Student: The target is a DUF3144 domain-containing protein from Pseudoxanthomonas winnipegensis.

Target sequence: MADDTQAPPSIDAPLDPQFFDVVNKFVQLANRQGGIHGSKRTSFAALYGVARYNAHVYLTVEPSPAESRQGFLDYMTGLYRRMLNEHLDILGAERGVDVGASELAAAYAAAQQAEQASRDSQPE

Starting nanobody sequence: QVQLQESGGGLVQAGGSLRLSCVASGRPVSNLATVWFRQAPGKERKFVAAILPTMIFYAESVKGRFTISRDNAKNTVHLQMNSLKPEDTAVYYCHSYDLTTLKHYWGKGTQVTVSS

Folding the sequences together gives this model.
Amino acid sequence: MADDTQAPPSIDAPLDPQFFDVVNKFVQLANRQGGIHGSKRTSFAALYGVARYNAHVYLTVEPSPAESRQGFLDYMTGLYRRMLNEHLDILGAERGVDVGASELAAAYAAAQQAEQASRDSQPE
Amino acid sequence: QVQLQESGGGLVQAGGSLRLSCVASGRPVSNLATVWFRQAPGKERKFVAAILPTMIFYAESVKGRFTISRDNAKNTVHLQMNSLKPEDTAVYYCHSYDLTTLKHYWGKGTQVTVSS
Repeated sequence: MADDTQAPPSIDAPLDPQFFDVVNKFVQLANRQGGIHGSKRTSFAALYGVARYNAHVYLTVEPSPAESRQGFLDYMTGLYRRMLNEHLDILGAERGVDVGASELAAAYAAAQQAEQASRDSQPE
Repeated sequence: QVQLQESGGGLVQAGGSLRLSCVASGRPVSNLATVWFRQAPGKERKFVAAILPTMIFYAESVKGRFTISRDNAKNTVHLQMNSLKPEDTAVYYCHSYDLTTLKHYWGKGTQVTVSS
């Protein structure tokens, strides 16, 4: 069985300022296209284009594409769902809009408990 | 207009621990992706760890030794550095990206020196 060191290529490359500049370029492009073509049509087009790009990258870097297929699909769809949940929570709070219960309550709690454990390991 | 201030750097012997803090003002840390980088003299800046609202990432060289965390009450991100090695010697910078305004913010860095 493959172990964690043999997992499919991931997107946890270094998160540096240039990474977030690239994020901004995607958001800016979507906003411009949304102004021209409508936001719902642009949202679908963005998802379709990104799916094509990620499939291309997978086929470029994955040495065992048939065996890794399901793991890749599960990873990518789970990651996107998590990121969409984060942005709903953040934007809802920023705008004062009730977006319903977050699916990420456990993840927020885990981050909070990691801080408490780190604090408790310090003198004083 | 977010301001970031790092603290907690210093001189420590190998095997020791340090706890870095990055205090944000102007925006809640829960709205930020906060990233620690380090830069040794004459070297490129290297990723250390990142904390997003629900996701945490580590460089392989620090995994298991460093822990990044967020204290929302103090509007602070911490980097707990255990089992320090001389190769961890660097200036450590915090960087934040605001997930709602899409703007970047930087701290001025804090020196960490690990002696043999």

Tutor: All structures and binding effects here are computed predictions, not measurements.

Student: With each chain numbered sequentially, the first mutation is the binder's leucine 52 to asparagine, in CDR2. Leu52 only grazes the target's Leu15 and Glu86. What happens?

Tutor: Predicted affinity is about the same, so the starting design remains the parent, the best so far on which each mutant is built. Asn52 grazes the same pair, suggesting that neither side chain contributes much.

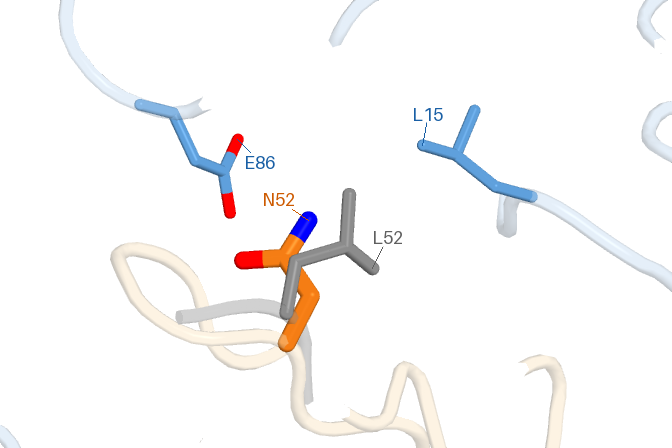
Leucine 52 to asparagine beside target Leu15 and Glu86, with the old side chain gray, the new one orange and target residues blue. In every panel, a dashed line is a polar contact in that particular model; some don't hold up in repeat predictions, and the text doesn't count them.

Student: What about threonine 54 to serine in CDR2, with histidine 104 to glutamine in CDR3? Thr54 hydrogen-bonds to target Arg82 and Glu86 and touches Leu104, Ala107 and Tyr108. His104 meets target Pro17, Phe20 and Asp21.

Tutor: Predicted affinity rises, and this mutant becomes the parent. Ser54 makes fewer contacts but retains backbone hydrogen bonds to Arg82 and Glu86. Gln104 keeps histidine's partners and adds a hydrogen bond to the backbone of Pro17. Its flexible amide may fit better, though either mutation could be responsible.

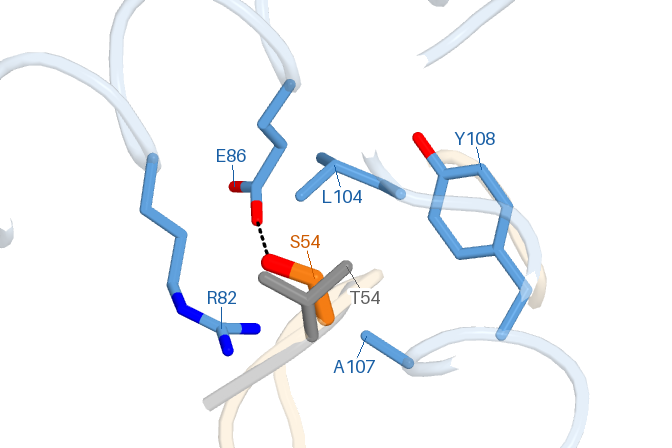
Threonine 54 to serine, with target Arg82, Glu86 and Tyr108.

Student: And asparagine 31 to alanine in CDR1, with tyrosine 97 to asparagine in CDR3? Asn31 brushes target Ile90, while Tyr97 lies against target Phe20 and hydrogen-bonds to Asn24.

Tutor: Predicted affinity falls sharply, so neither is kept. Ala31 still brushes Ile90, and Asn97 reaches Phe20 but loses Asn24. Shortening residue 97 is the likelier cause, although it is not tested alone.

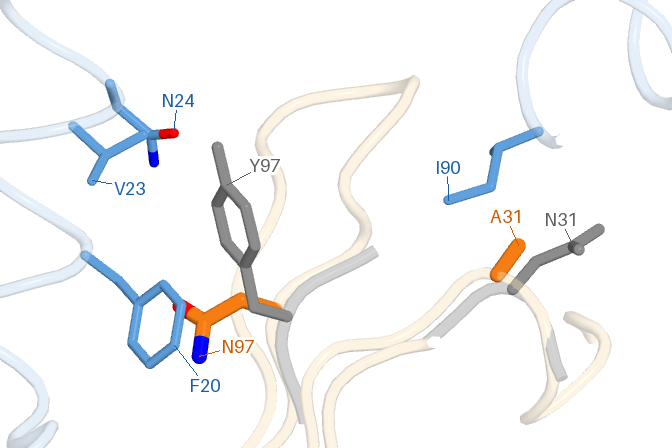
Tyrosine 97 to asparagine and asparagine 31 to alanine, with target Phe20, Val23, Asn24 and Ile90.

Student: How does serine 54 to tryptophan fare? The serine bonds to target Arg82 and Glu86 and touches Tyr108.

Tutor: This mutant is far less likely to bind, by the model, and the parent stays. No reliable binding arrangement emerges, so it is only a guess that the fused rings are too bulky here.

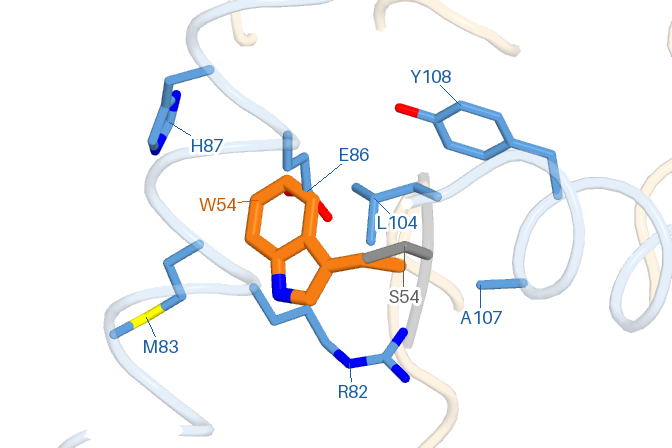
Serine 54 to tryptophan, laid onto the parent's pose near target Arg82, Glu86 and Tyr108.

Student: Suppose we change that same serine 54 to tyrosine, and threonine 100 to serine? In CDR3, Thr100 rests against target Glu94.

Tutor: Predicted affinity increases, and both are carried forward. The binder shifts, and its framework Arg19 loses its contacts. Tyr54 lies against target Asn85, Glu86, Leu104 and Tyr108 and hydrogen-bonds to Asp89, while Ser100 still touches Glu94. A flat ring covering more helical surface plausibly helps, but the two mutations' effects cannot be separated.

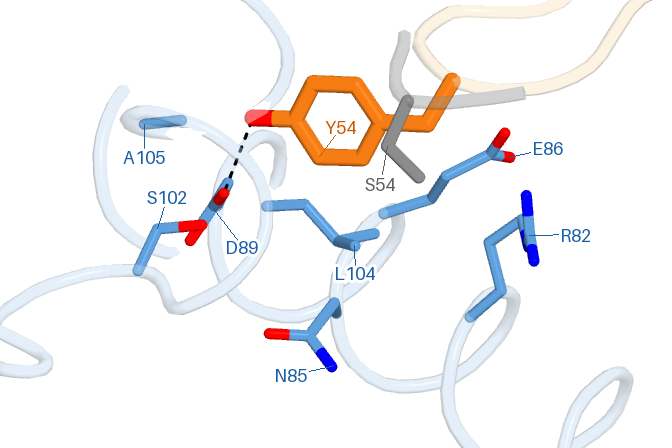
Serine 54 to tyrosine, with target Asn85, Glu86, Asp89 and Leu104.

Student: What of leucine 52 to phenylalanine? In this parent, Leu52 scarcely reaches target Glu86.

Tutor: It is predicted to be advantageous and joins the parent. Phe52 settles against target Leu15 and Phe20. This single mutation earns the credit, probably because its larger ring reaches a hydrophobic patch that leucine covers poorly.

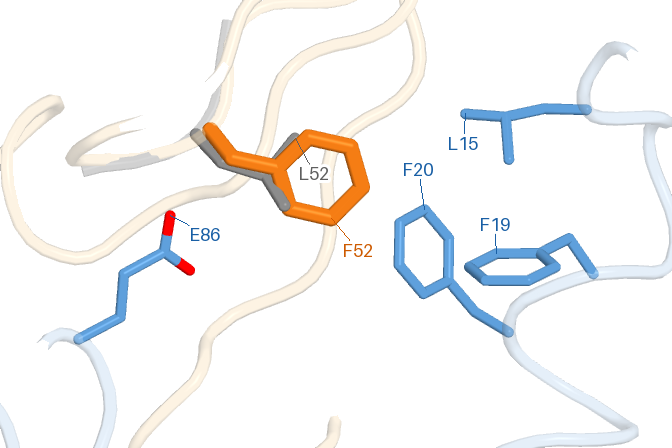
Leucine 52 to phenylalanine, with target Leu15, Phe19, Phe20 and Glu86.

Student: Consider tyrosine 54 to leucine with serine 100 to aspartate. Tyr54 now contacts target Asn85, Glu86, Asp89 and Leu104, and Ser100 touches target Glu94.

Tutor: Predicted affinity decreases, and the pair is dropped. Leu54 loses Asp89 but keeps the other partners. Asp100 forms a salt bridge with target Arg95, yet puts negative charge beside Glu94. The missing ring, the repulsion or both may outweigh that bridge.

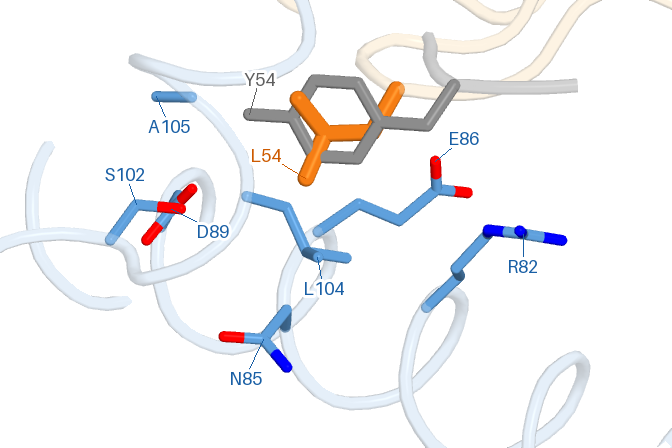
Tyrosine 54 to leucine, with target Asn85, Glu86, Asp89 and Leu104.

Student: What does serine 30 to threonine do? This CDR1 serine makes only glancing contact with target Ile90.

Tutor: Predicted affinity holds roughly steady, leaving the parent in place. Thr30 is just as peripheral, so its extra methyl group seems to have little to engage.

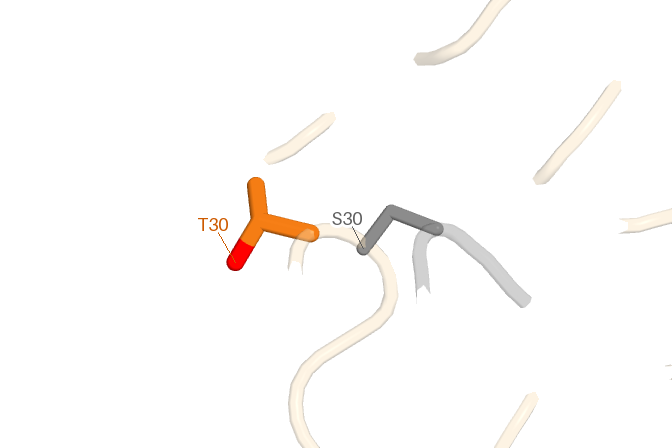
Serine 30 to threonine, with no target residue close enough to draw.

Student: And phenylalanine 52 to leucine, with leucine 99 to isoleucine in CDR3? Phe52 covers target Leu15 and Phe20, and Leu99 meets target His87 and Ile90.

Tutor: The combination is predicted to be damaging and is not kept. Leu52 loses the hydrophobic patch, whereas Ile99 retains both partners and adds target Glu86. That points to position 52, consistent with the earlier gain from phenylalanine alone.

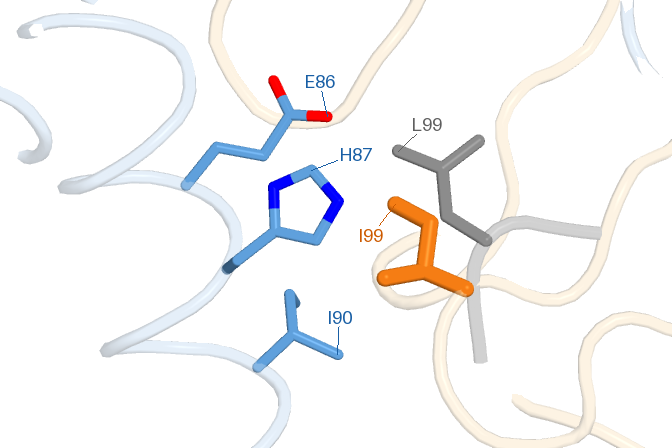
Leucine 99 to isoleucine, with target Glu86, His87 and Ile90.

Student: How about tyrosine 54 to valine with tyrosine 97 to glutamate? Tyr54 lies along the target helix around Glu86, and Tyr97 contacts target Phe20, Val23 and Asn24.

Tutor: Predicted affinity falls steeply, so the parent stands. The model cannot place this mutant with confidence, leaving no contacts to interpret. Removing both rings and bringing a charge toward hydrophobic residues could each be costly.

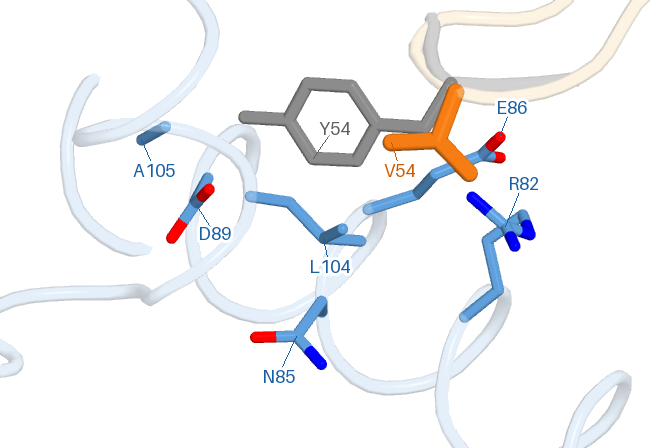
Tyrosine 54 to valine, laid onto the parent's pose near target Asn85, Glu86 and Asp89.

Student: What follows from serine 30 to aspartate with serine 100 to alanine? Ser30 skims target Ile90, and Ser100 sits against target Glu94.

Tutor: Both are predicted to be tolerated, with no clear gain, so the parent keeps its serines. The contacts are unchanged, suggesting that neither hydroxyl is essential.

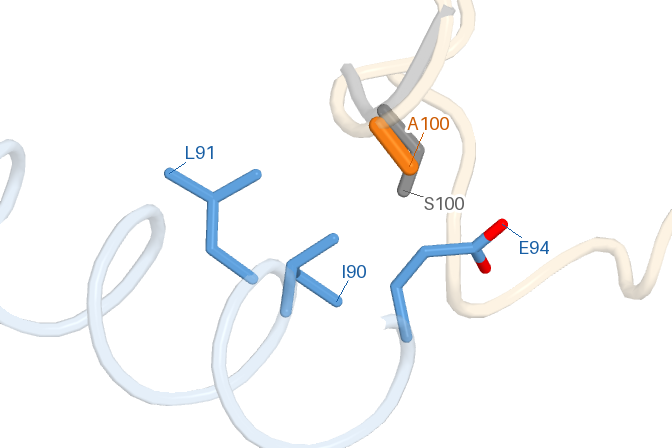
Serine 100 to alanine, with target Ile90, Leu91 and Glu94.

Student: Take valine 35 to phenylalanine in CDR1, with tyrosine 97 to histidine. Both old residues touch target Phe20, and Tyr97 also meets Val23 and bonds to Asn24.

Tutor: By the model, this mutant is much less likely to bind, and it is set aside. It has no dependable pose. Phe35 might crowd Phe20, or the smaller, more polar His97 might fail to replace tyrosine, but both ideas are conjecture.

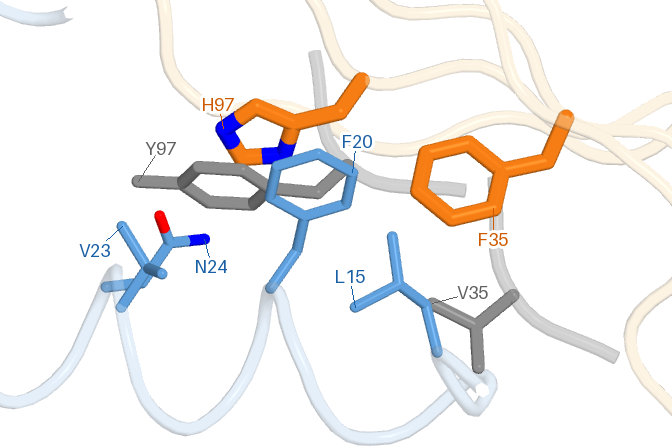
Tyrosine 97 to histidine and valine 35 to phenylalanine, with target Leu15, Phe20, Val23 and Asn24.

Student: What about phenylalanine 52 to leucine with tyrosine 54 to proline? Phe52 contacts target Leu15 and Phe20, while Tyr54 hydrogen-bonds to target Asp89 and, through its backbone, Glu86.

Tutor: Predicted affinity falls, and the parent is retained. Here Leu52 does reach target Leu15, Phe19 and Phe20. Pro54 touches target Arg82, Met83, Glu86 and Leu104 but makes neither hydrogen bond, having no hydroxyl or backbone NH. That may add to the cost of losing the aromatic rings.

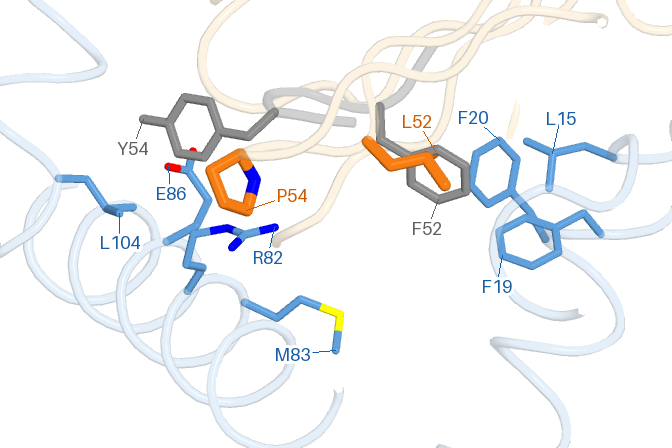
Tyrosine 54 to proline and phenylalanine 52 to leucine, with target Leu15, Phe20, Arg82 and Glu86.

Student: And phenylalanine 52 to isoleucine alone, at that same contact with target Leu15 and Phe20?

Tutor: There is a large decrease in predicted affinity, so Phe52 stays. No trustworthy structure explains it. Isoleucine lacks the ring's reach and branches close to the backbone, which might also disturb the loop.

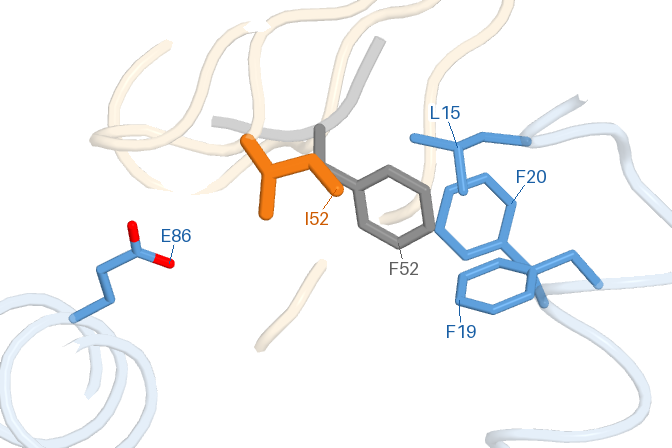
Phenylalanine 52 to isoleucine, with target Leu15, Phe19, Phe20 and Glu86.

Student: What happens with asparagine 31 to phenylalanine? In this parent, Asn31 leans on target Ile90.

Tutor: Predicted affinity hardly moves, and the mutation is not adopted. Phe31 touches target Ala93 and Glu94 as well as Ile90, so added contact does not guarantee a gain. Perhaps the ring remains too exposed.

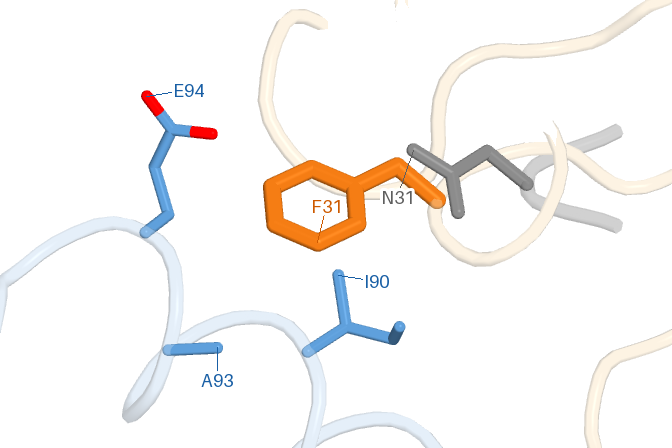
Asparagine 31 to phenylalanine, with target Ile90, Ala93 and Glu94.

Student: How does tyrosine 54 to phenylalanine fare with leucine 99 to isoleucine? Tyr54 bonds to target Glu86 and Asp89, and Leu99 touches target His87 and Ile90.

Tutor: The pair is predicted to be tolerated but does not displace the parent. The binder shifts, and Phe54 loses Asp89, keeps the backbone bond to Glu86 and meets target Leu79, Arg82 and Met83. Ile99 contacts Glu86 and Ile90. New hydrophobic packing may offset the lost hydrogen bond.

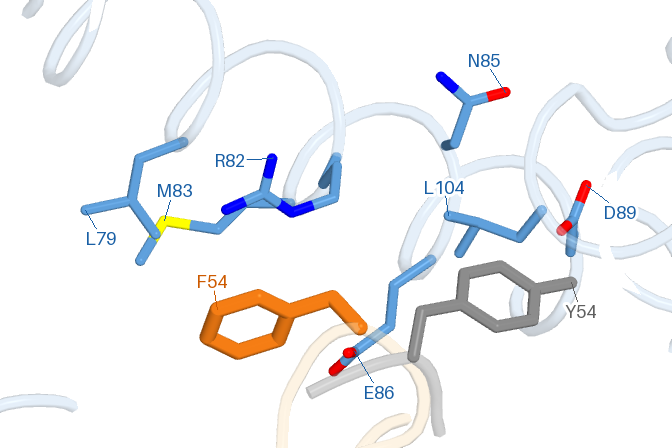
Tyrosine 54 to phenylalanine, with target Leu79, Arg82, Met83, Glu86 and Asp89.

Student: Which design comes out best overall?

Tutor: It combines leucine 52 to phenylalanine, threonine 54 to tyrosine, threonine 100 to serine and histidine 104 to glutamine. Its predicted affinity is far above the starting design's, and its interface is modelled with confidence.

Final sequence: QVQLQESGGGLVQAGGSLRLSCVASGRPVSNLATVWFRQAPGKERKFVAAIFPYMIFYAESVKGRFTISRDNAKNTVHLQMNSLKPEDTAVYYCHSYDLSTLKQYWGKGTQVTVSS

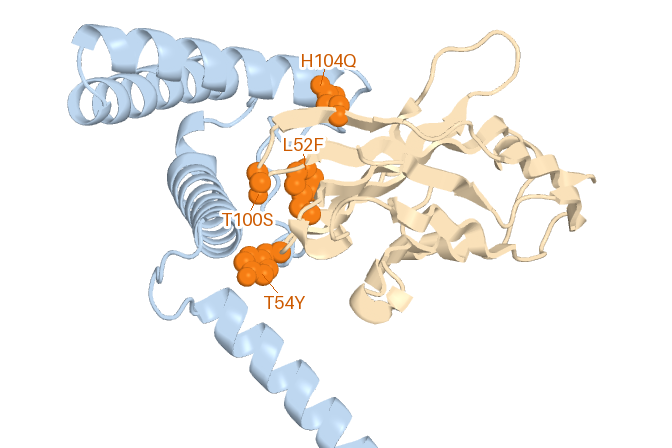
The final complex, with the target pale blue, the binder pale orange and side chains that differ from the start as orange spheres.

Student: So what does this target want from a binder?

Tutor: The predictions favor aromatic residues at binder positions 52, 54 and 97. The clearest case is Phe52, against target Leu15 and Phe20. Position 54 suits tyrosine or phenylalanine, with a backbone hydrogen bond to target Glu86. Tyr97 spans target Phe20, Val23 and Asn24, and every mutant replacing it loses heavily in predicted affinity, though each also carries another mutation.

Around these, the favored design keeps a compact Val35 beside target Phe20, an aliphatic residue at 99 against target Ile90, and a polar Gln104 bonding to target Asp21. Small, neutral side chains suit binder position 100, while 30 and 31 appear permissive.

The predictions argue against tryptophan at 54 and against leucine or especially isoleucine at 52. On weaker evidence from paired mutations, they also discourage leucine, valine or proline at 54, phenylalanine at 35, and a negative charge at 100 beside the target's Glu94.